Scientist: A loop methionine stands out at this site on a TIGR00725 family protein from Nitrosopumilaceae, beside a hydrophobic strand and helix.

The target sequence is: MTKKVQILVIGHNDNGCTPTHEKIAYEIGCEVAKASCVLITGGLGGVMKAASQGAHDENGLTVGIIPQDDASFANEFCDVVIPSGMGID

The starting 64-residue minibinder is: FNFWEMDLRGFAEFVNSLERRFGDRDVSEEDIEAIRREFRERFPELADYIEISPINNIIVIRFN

Co-folded model of the target and the binder:
Amino acid sequence: MTKKVQILVIGHNDNGCTPTHEKIAYEIGCEVAKASCVLITGGLGGVMKAASQGAHDENGLTVGIIPQDDASFANEFCDVVIPSGMGID
Amino acid sequence: FNFWEMDLRGFAEFVNSLERRFGDRDVSEEDIEAIRREFRERFPELADYIEISPINNIIVIRFN
């Protein structure tokens, strides 16, 4: 199996994210998956969740890197969750 | 490029720090240059293989 390109998407969280940001993030996630790339996000809400959903809906691989020490905090569209444990505060 | 073969904790902390800084703030051209510089300092072995593209305050970083 050949190495896949990895795409990191950073953007507004639930506090800053608008419907326009969500739409663009979702479309980016779809395009990442269609290109057979791996999507990496911070694994939480807003842009992170929308991009993850787009990639997941296109059967792409999604990775969420969250600051918590418990993987259950990640949005539902992350296939692989990496809890960094650095904290939310 | 494979971020978990290098420094997974360091990379994870960098990703989370970016979300903390830009989660509710717009991204300027100066911010993109700062991210590129920080990436070069933190992960010099990757610096020549990344492409950073802002799209409506969404930062897309491609690791070739």

How does it sit?

Colleague: Its second strand pairs with target Q6, L8 and I10, while its first helix reaches that methionine, M86. All structures and binding effects here are computed estimates that experiments would have to confirm.

Scientist: What about swapping the binder's F to H at position 3, I to V at position 61 and F to Q at position 63? F3 rests on target I40 and I82, and the strand residues on target L8, with F63 also covering Q6.

Colleague: The modelled interface deteriorates sharply. V61 keeps its contacts, but H3 and Q63 only graze the target, suggesting that lost hydrophobic cover matters.

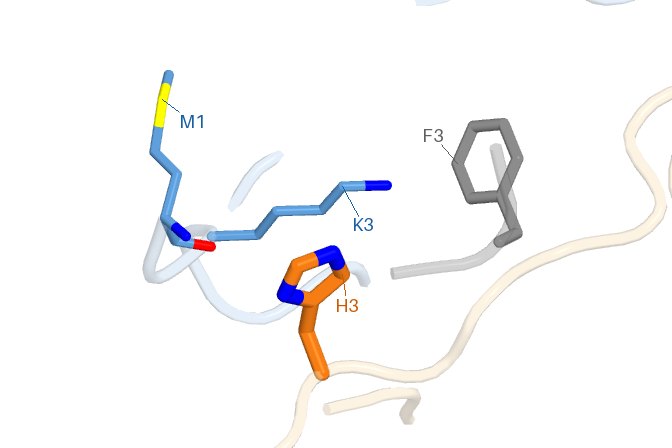
F to H at position 3 near target M1 and K3, with old side chains gray, new ones orange and target residues blue. Only one of the repeated predictions is pictured each time, with dashes for its possible hydrogen bonds; the text goes by what most predictions agree on, which may be fewer bonds.

Scientist: And N to K at position 2, R to E at position 9 and D to R at position 26? Only R9 has a firm contact, hydrogen-bonding to target S84's backbone.

Colleague: The modelled interface holds level, so the start remains the running best. None of the new residues keeps a steady contact, so that bond seems dispensable.

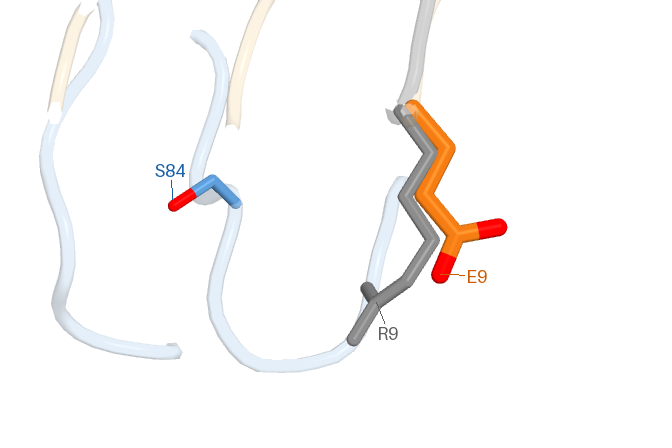
R to E at position 9, near target S84.

Scientist: Take N to H at position 16 and N to D at position 57. N16 hydrogen-bonds to target I65 and S84 and contacts P67 and M86; loop residue N57 skims the surface.

Colleague: This mutant is predicted to stabilize the complex and becomes the running best. H16 keeps the S84 bond and lies against target I65, I66, P67 and M86, while D57 still skims. A ring that both packs and hydrogen-bonds probably suits this patch, though the swaps aren't separated.

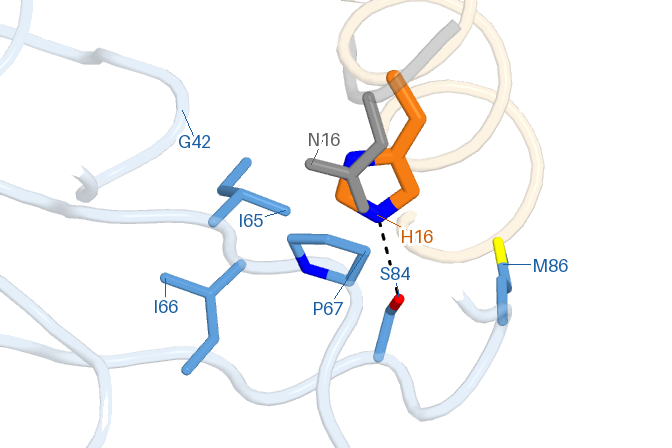
N to H at position 16, among target I65, I66, P67, S84 and M86.

Scientist: What of W to Y at position 4, E to L at position 19 and R to Q at position 25? Helical E19 contacts target I10 and M48; the loop residues contribute little contact.

Colleague: The modelled interface deteriorates badly. The binder shifts pose, putting L19 on target V5. Position 19 may need a polar tip, but any of the swaps could be responsible.

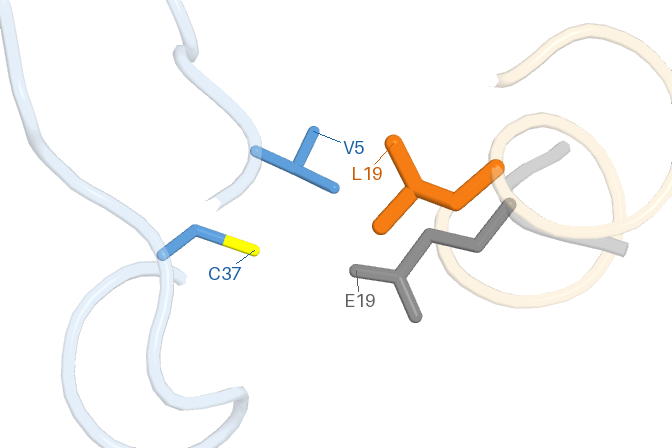
E to L at position 19, near target V5 and C37.

Scientist: Suppose A to L at position 12 and I to K at positions 59 and 61? A12 touches target M86, and the isoleucines pair with and cover target I10 and L8.

Colleague: They are predicted to destabilize the complex severely, and no reliable pose emerges. Burying charges against a hydrophobic strand is a likely cause.

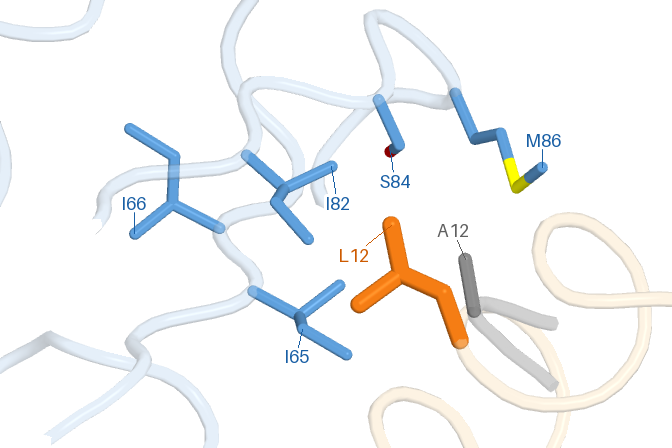
A to L at position 12, overlaid on the earlier pose near target I65, S84 and M86.

Scientist: How about R to I at position 20, which touches target D89, and V to F at position 60, which touches target I28?

Colleague: The modelled interface deteriorates greatly, leaving the binder's placement uncertain. Phenylalanine may crowd the target helix, or losing arginine beside an aspartate may hurt.

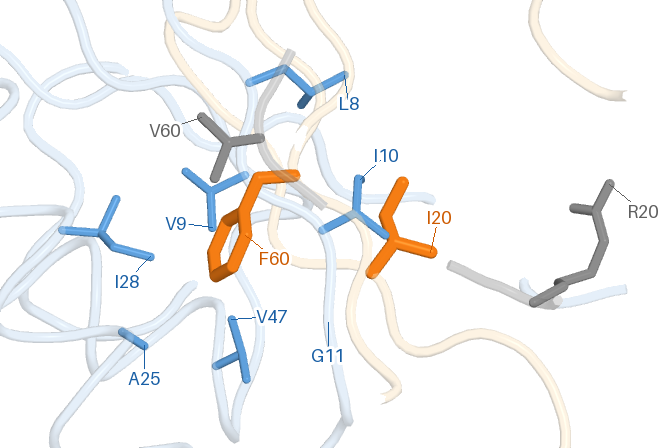
R to I at position 20 and V to F at position 60, overlaid on the earlier pose near target I10, A25 and I28.

Scientist: Consider G to D at position 10, E to Q at position 19 and F to Q at position 63. G10 has no steady contact, E19 meets target I10 and M48, and F63 target Q6 and L8.

Colleague: Predicted stability hardly moves, and the running best stays. Q19 hydrogen-bonds to target G11's backbone and retains M48; Q63 contacts target V5 and bonds to Q6. Position 63 apparently tolerates glutamine, pointing to positions 3 or 61 in the first mutant.

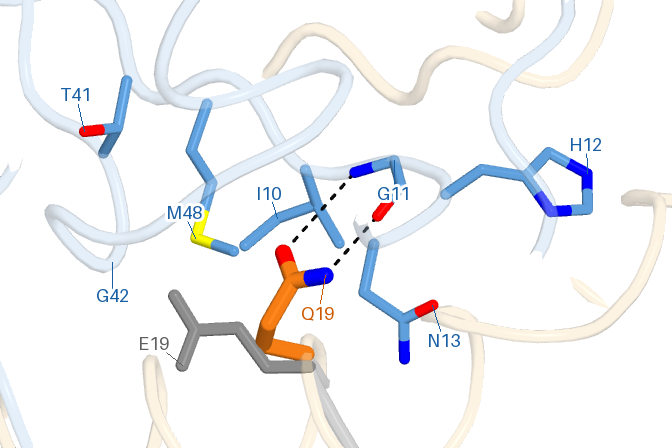
E to Q at position 19, near target I10, G11 and M48.

Scientist: What happens with W to Y at position 4, L to R at position 8 and H to F at position 16? W4 lacks steady contacts, binder L8 touches target I82, and H16 bonds to target S84.

Colleague: The modelled interface deteriorates, in a different pose. R8 forms a salt bridge with target E27, and F16 moves to target I7, A35 and C37. Phenylalanine cannot supply histidine's hydrogen bond, which may contribute.

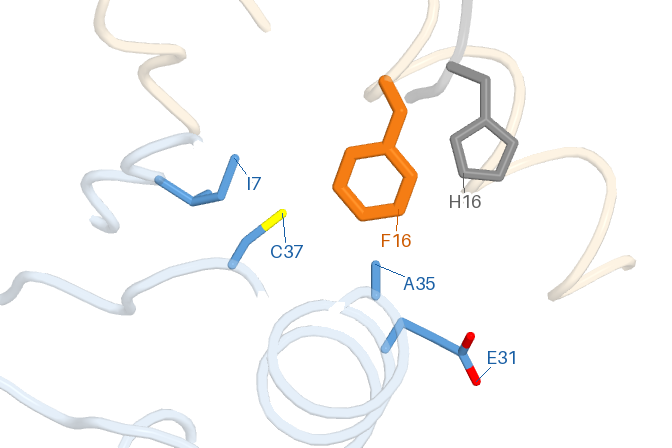
H to F at position 16, near target I7, A35 and C37.

Scientist: And F to H at position 3, F to L at position 14 and N to V at position 56? F3 now brushes target Q6, helical F14 has no steady contact, and loop residue N56 touches target I24.

Colleague: These are predicted to destabilize the complex heavily, with no dependable pose. H3 has now appeared in two poor mutants, though shrinking F14 could also disturb the binder's fold.

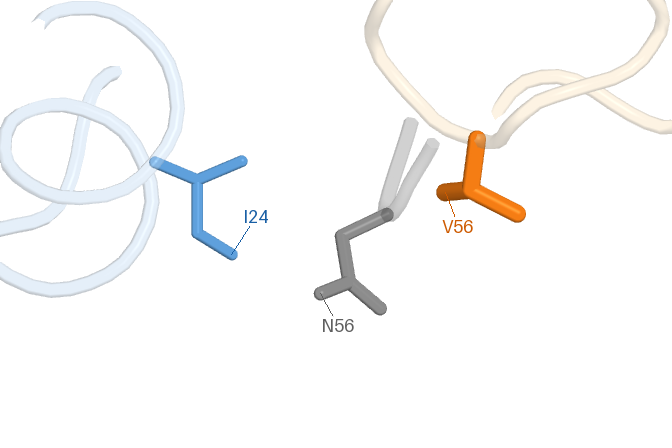
N to V at position 56, overlaid on the earlier pose near target I24.

Scientist: What about G to E at position 23, R to L at position 25 and I to L at position 61? G23's backbone bonds to target H12 and N13, R25 grazes H12, and I61 pairs with target L8.

Colleague: The modelled interface deteriorates steeply. L61 keeps its pairing and adds target I10, but E23 loses the backbone bonds, and H16 leaves target I65 and I66. The binder's loop may not accommodate glutamate.

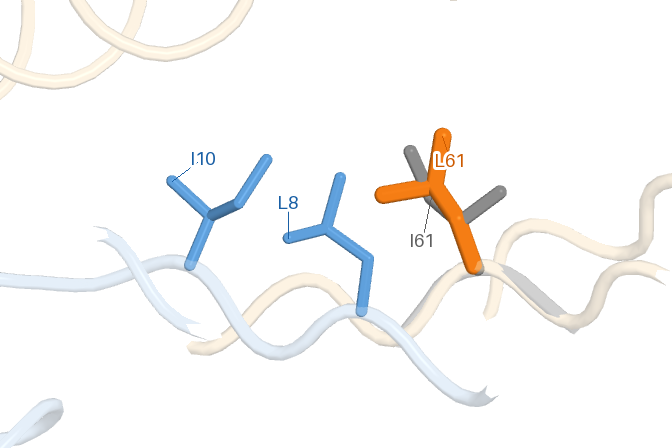
I to L at position 61, near target L8 and I10.

Scientist: Along the first helix, how do R to L at position 9, H to L at position 16 and R to I at position 20 fare? They touch target M86, the S84 patch and D89, respectively.

Colleague: This mutant is predicted to destabilize the complex greatly. The pose changes and all three lose steady contact. Hydrophobicity alone seems insufficient on this partly polar surface.

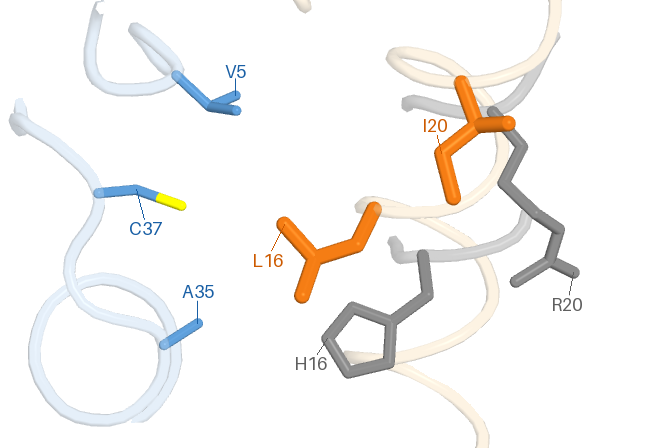
H to L at position 16 and R to I at position 20, with target V5, A35 and C37.

Scientist: Take F to M at position 1, E to Q at position 19 and V to I at position 60. F1 brushes target K3 and Q6, E19 meets target I10 and M48, and V60 target I28.

Colleague: The modelled interface improves, giving a new running best. Q19 again bonds to target G11, I60 stays on I28, and binder M1 grazes K3. Since Q19 also appeared in a neutral mutant, a snugger fit at position 60 may contribute.

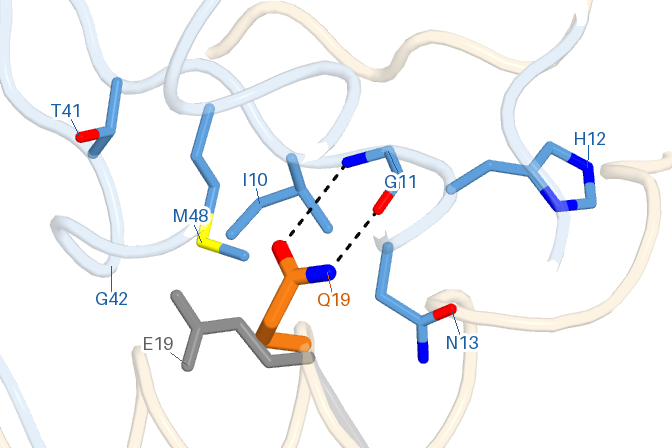
E to Q at position 19, beside target G11 and M48.

Scientist: What of A to G at position 12, V to E at position 15 and I to V at position 59? They rest on target M86, L8 and I10, respectively.

Colleague: A large destabilization of the complex is predicted. E15 gains a bond to target G42, but G12 and V59 lose packing and H16 loses its S84 bond. One new bond probably cannot repay those losses and a charge against leucine.

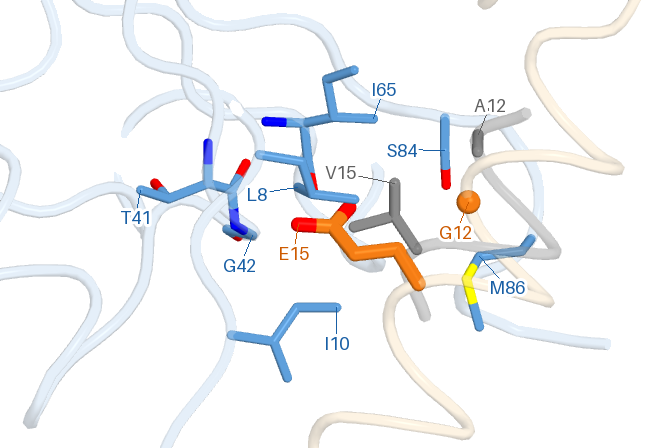
V to E at position 15 and A to G at position 12, near target L8, G42 and M86.

Scientist: How about N to T at position 2, N to A at position 56 and R to Y at position 62? N2 skims target K3 and Q6, N56 touches target I24, and R62 target V5 and I7.

Colleague: The modelled interface deteriorates. T2 settles against K3, but A56 only grazes I24 and Y62 loses V5, so thinner packing may explain it.

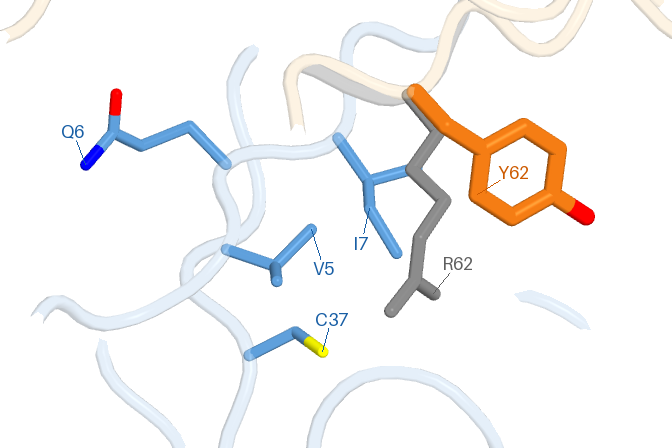
R to Y at position 62, near target V5 and I7.

Scientist: And G to S at position 23 with D to E at position 26? Both loop residues bond to target H12, and G23 also to N13.

Colleague: The modelled interface is essentially unchanged, so neither is kept. S23 preserves backbone bonds to both, while E26 loses contact. A small side chain seems acceptable at position 23.

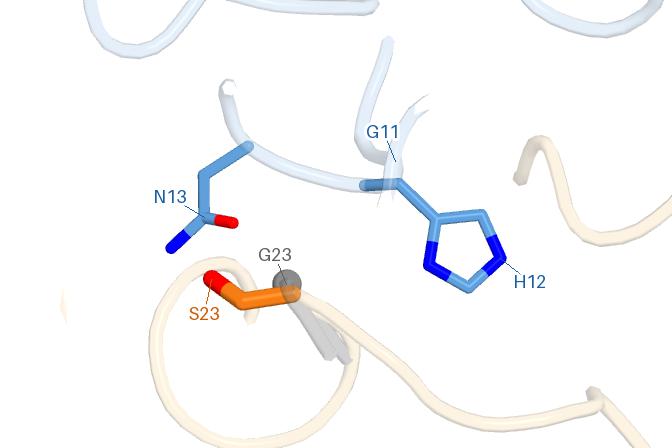
G to S at position 23, near target H12 and N13.

Scientist: Suppose F to T at position 22 and I to F at position 59? Helical F22 skims target I10 through H12, and I59 pairs with and covers I10.

Colleague: The modelled interface deteriorates markedly. T22 gains contacts with I10 and H12, but F59 keeps only its backbone bond. As with valine, isoleucine's side-chain fit disappears, a plausible cause.

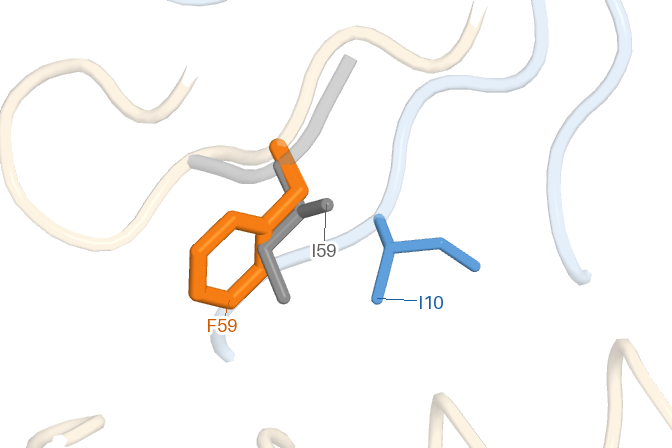
I to F at position 59, near target I10.

Scientist: What about E to D at position 5, G to D at position 10 and L to F at position 46? Sitting in a loop, the first helix and the third helix, none steadily touches the target.

Colleague: They are predicted to stabilize the complex and are kept. They still make no steady contact, although binder M1 gains a bond to target K3, and N2 packs against Q6. The effect may be indirect; the contacts don't explain it.

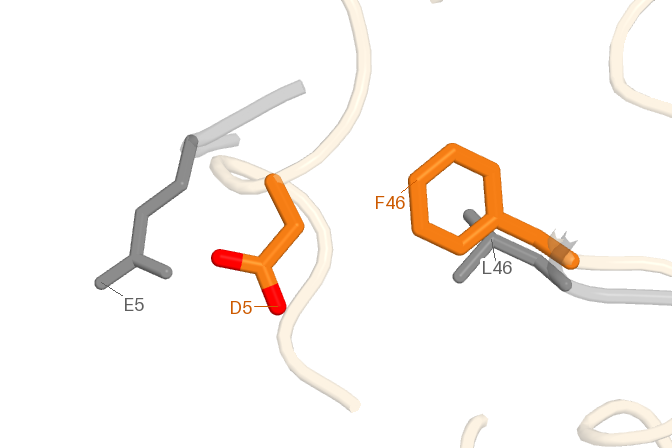
E to D at position 5 and L to F at position 46, with no target residue close enough to draw.

Scientist: Which design is best overall?

Colleague: That last mutant, whose confidently modelled interface improves greatly on the start. It carries M1, D5, D10, H16, Q19, F46, D57 and I60.

Its sequence is: MNFWDMDLRDFAEFVHSLQRRFGDRDVSEEDIEAIRREFRERFPEFADYIEISPINDIIIIRFN

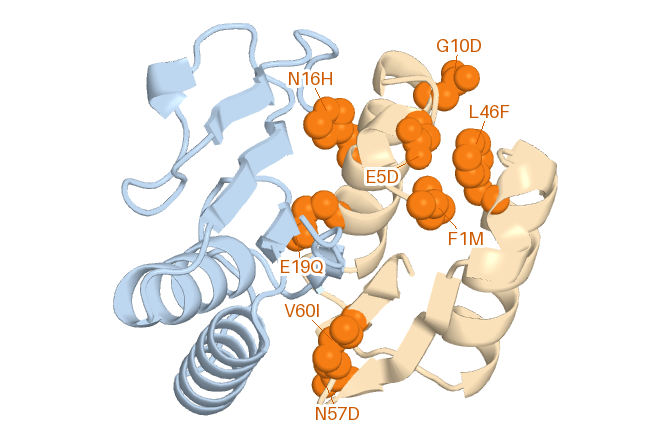
The final complex, with the target pale blue, the binder pale orange and changed side chains as orange spheres.

Scientist: So what does this target want?

Colleague: The predictions favor strand pairing from binder positions 59, 61 and 63 to target I10, L8 and Q6, with isoleucines at 58 through 61 covering that strand and the helix around target I28. They favor phenylalanine at 3 against target I40 and I82, and compact hydrophobic residues at 12 and 15. Polar groups belong where they find partners: histidine at 16 for target S84, glutamine at 19 for target G11. Position 23 should stay small.

Though grouped swaps blur individual blame, the predictions argue against charges at 15, 59 or 61, aromatic rings at 59 or 60, and purely hydrophobic side chains at 16, 19 or 20.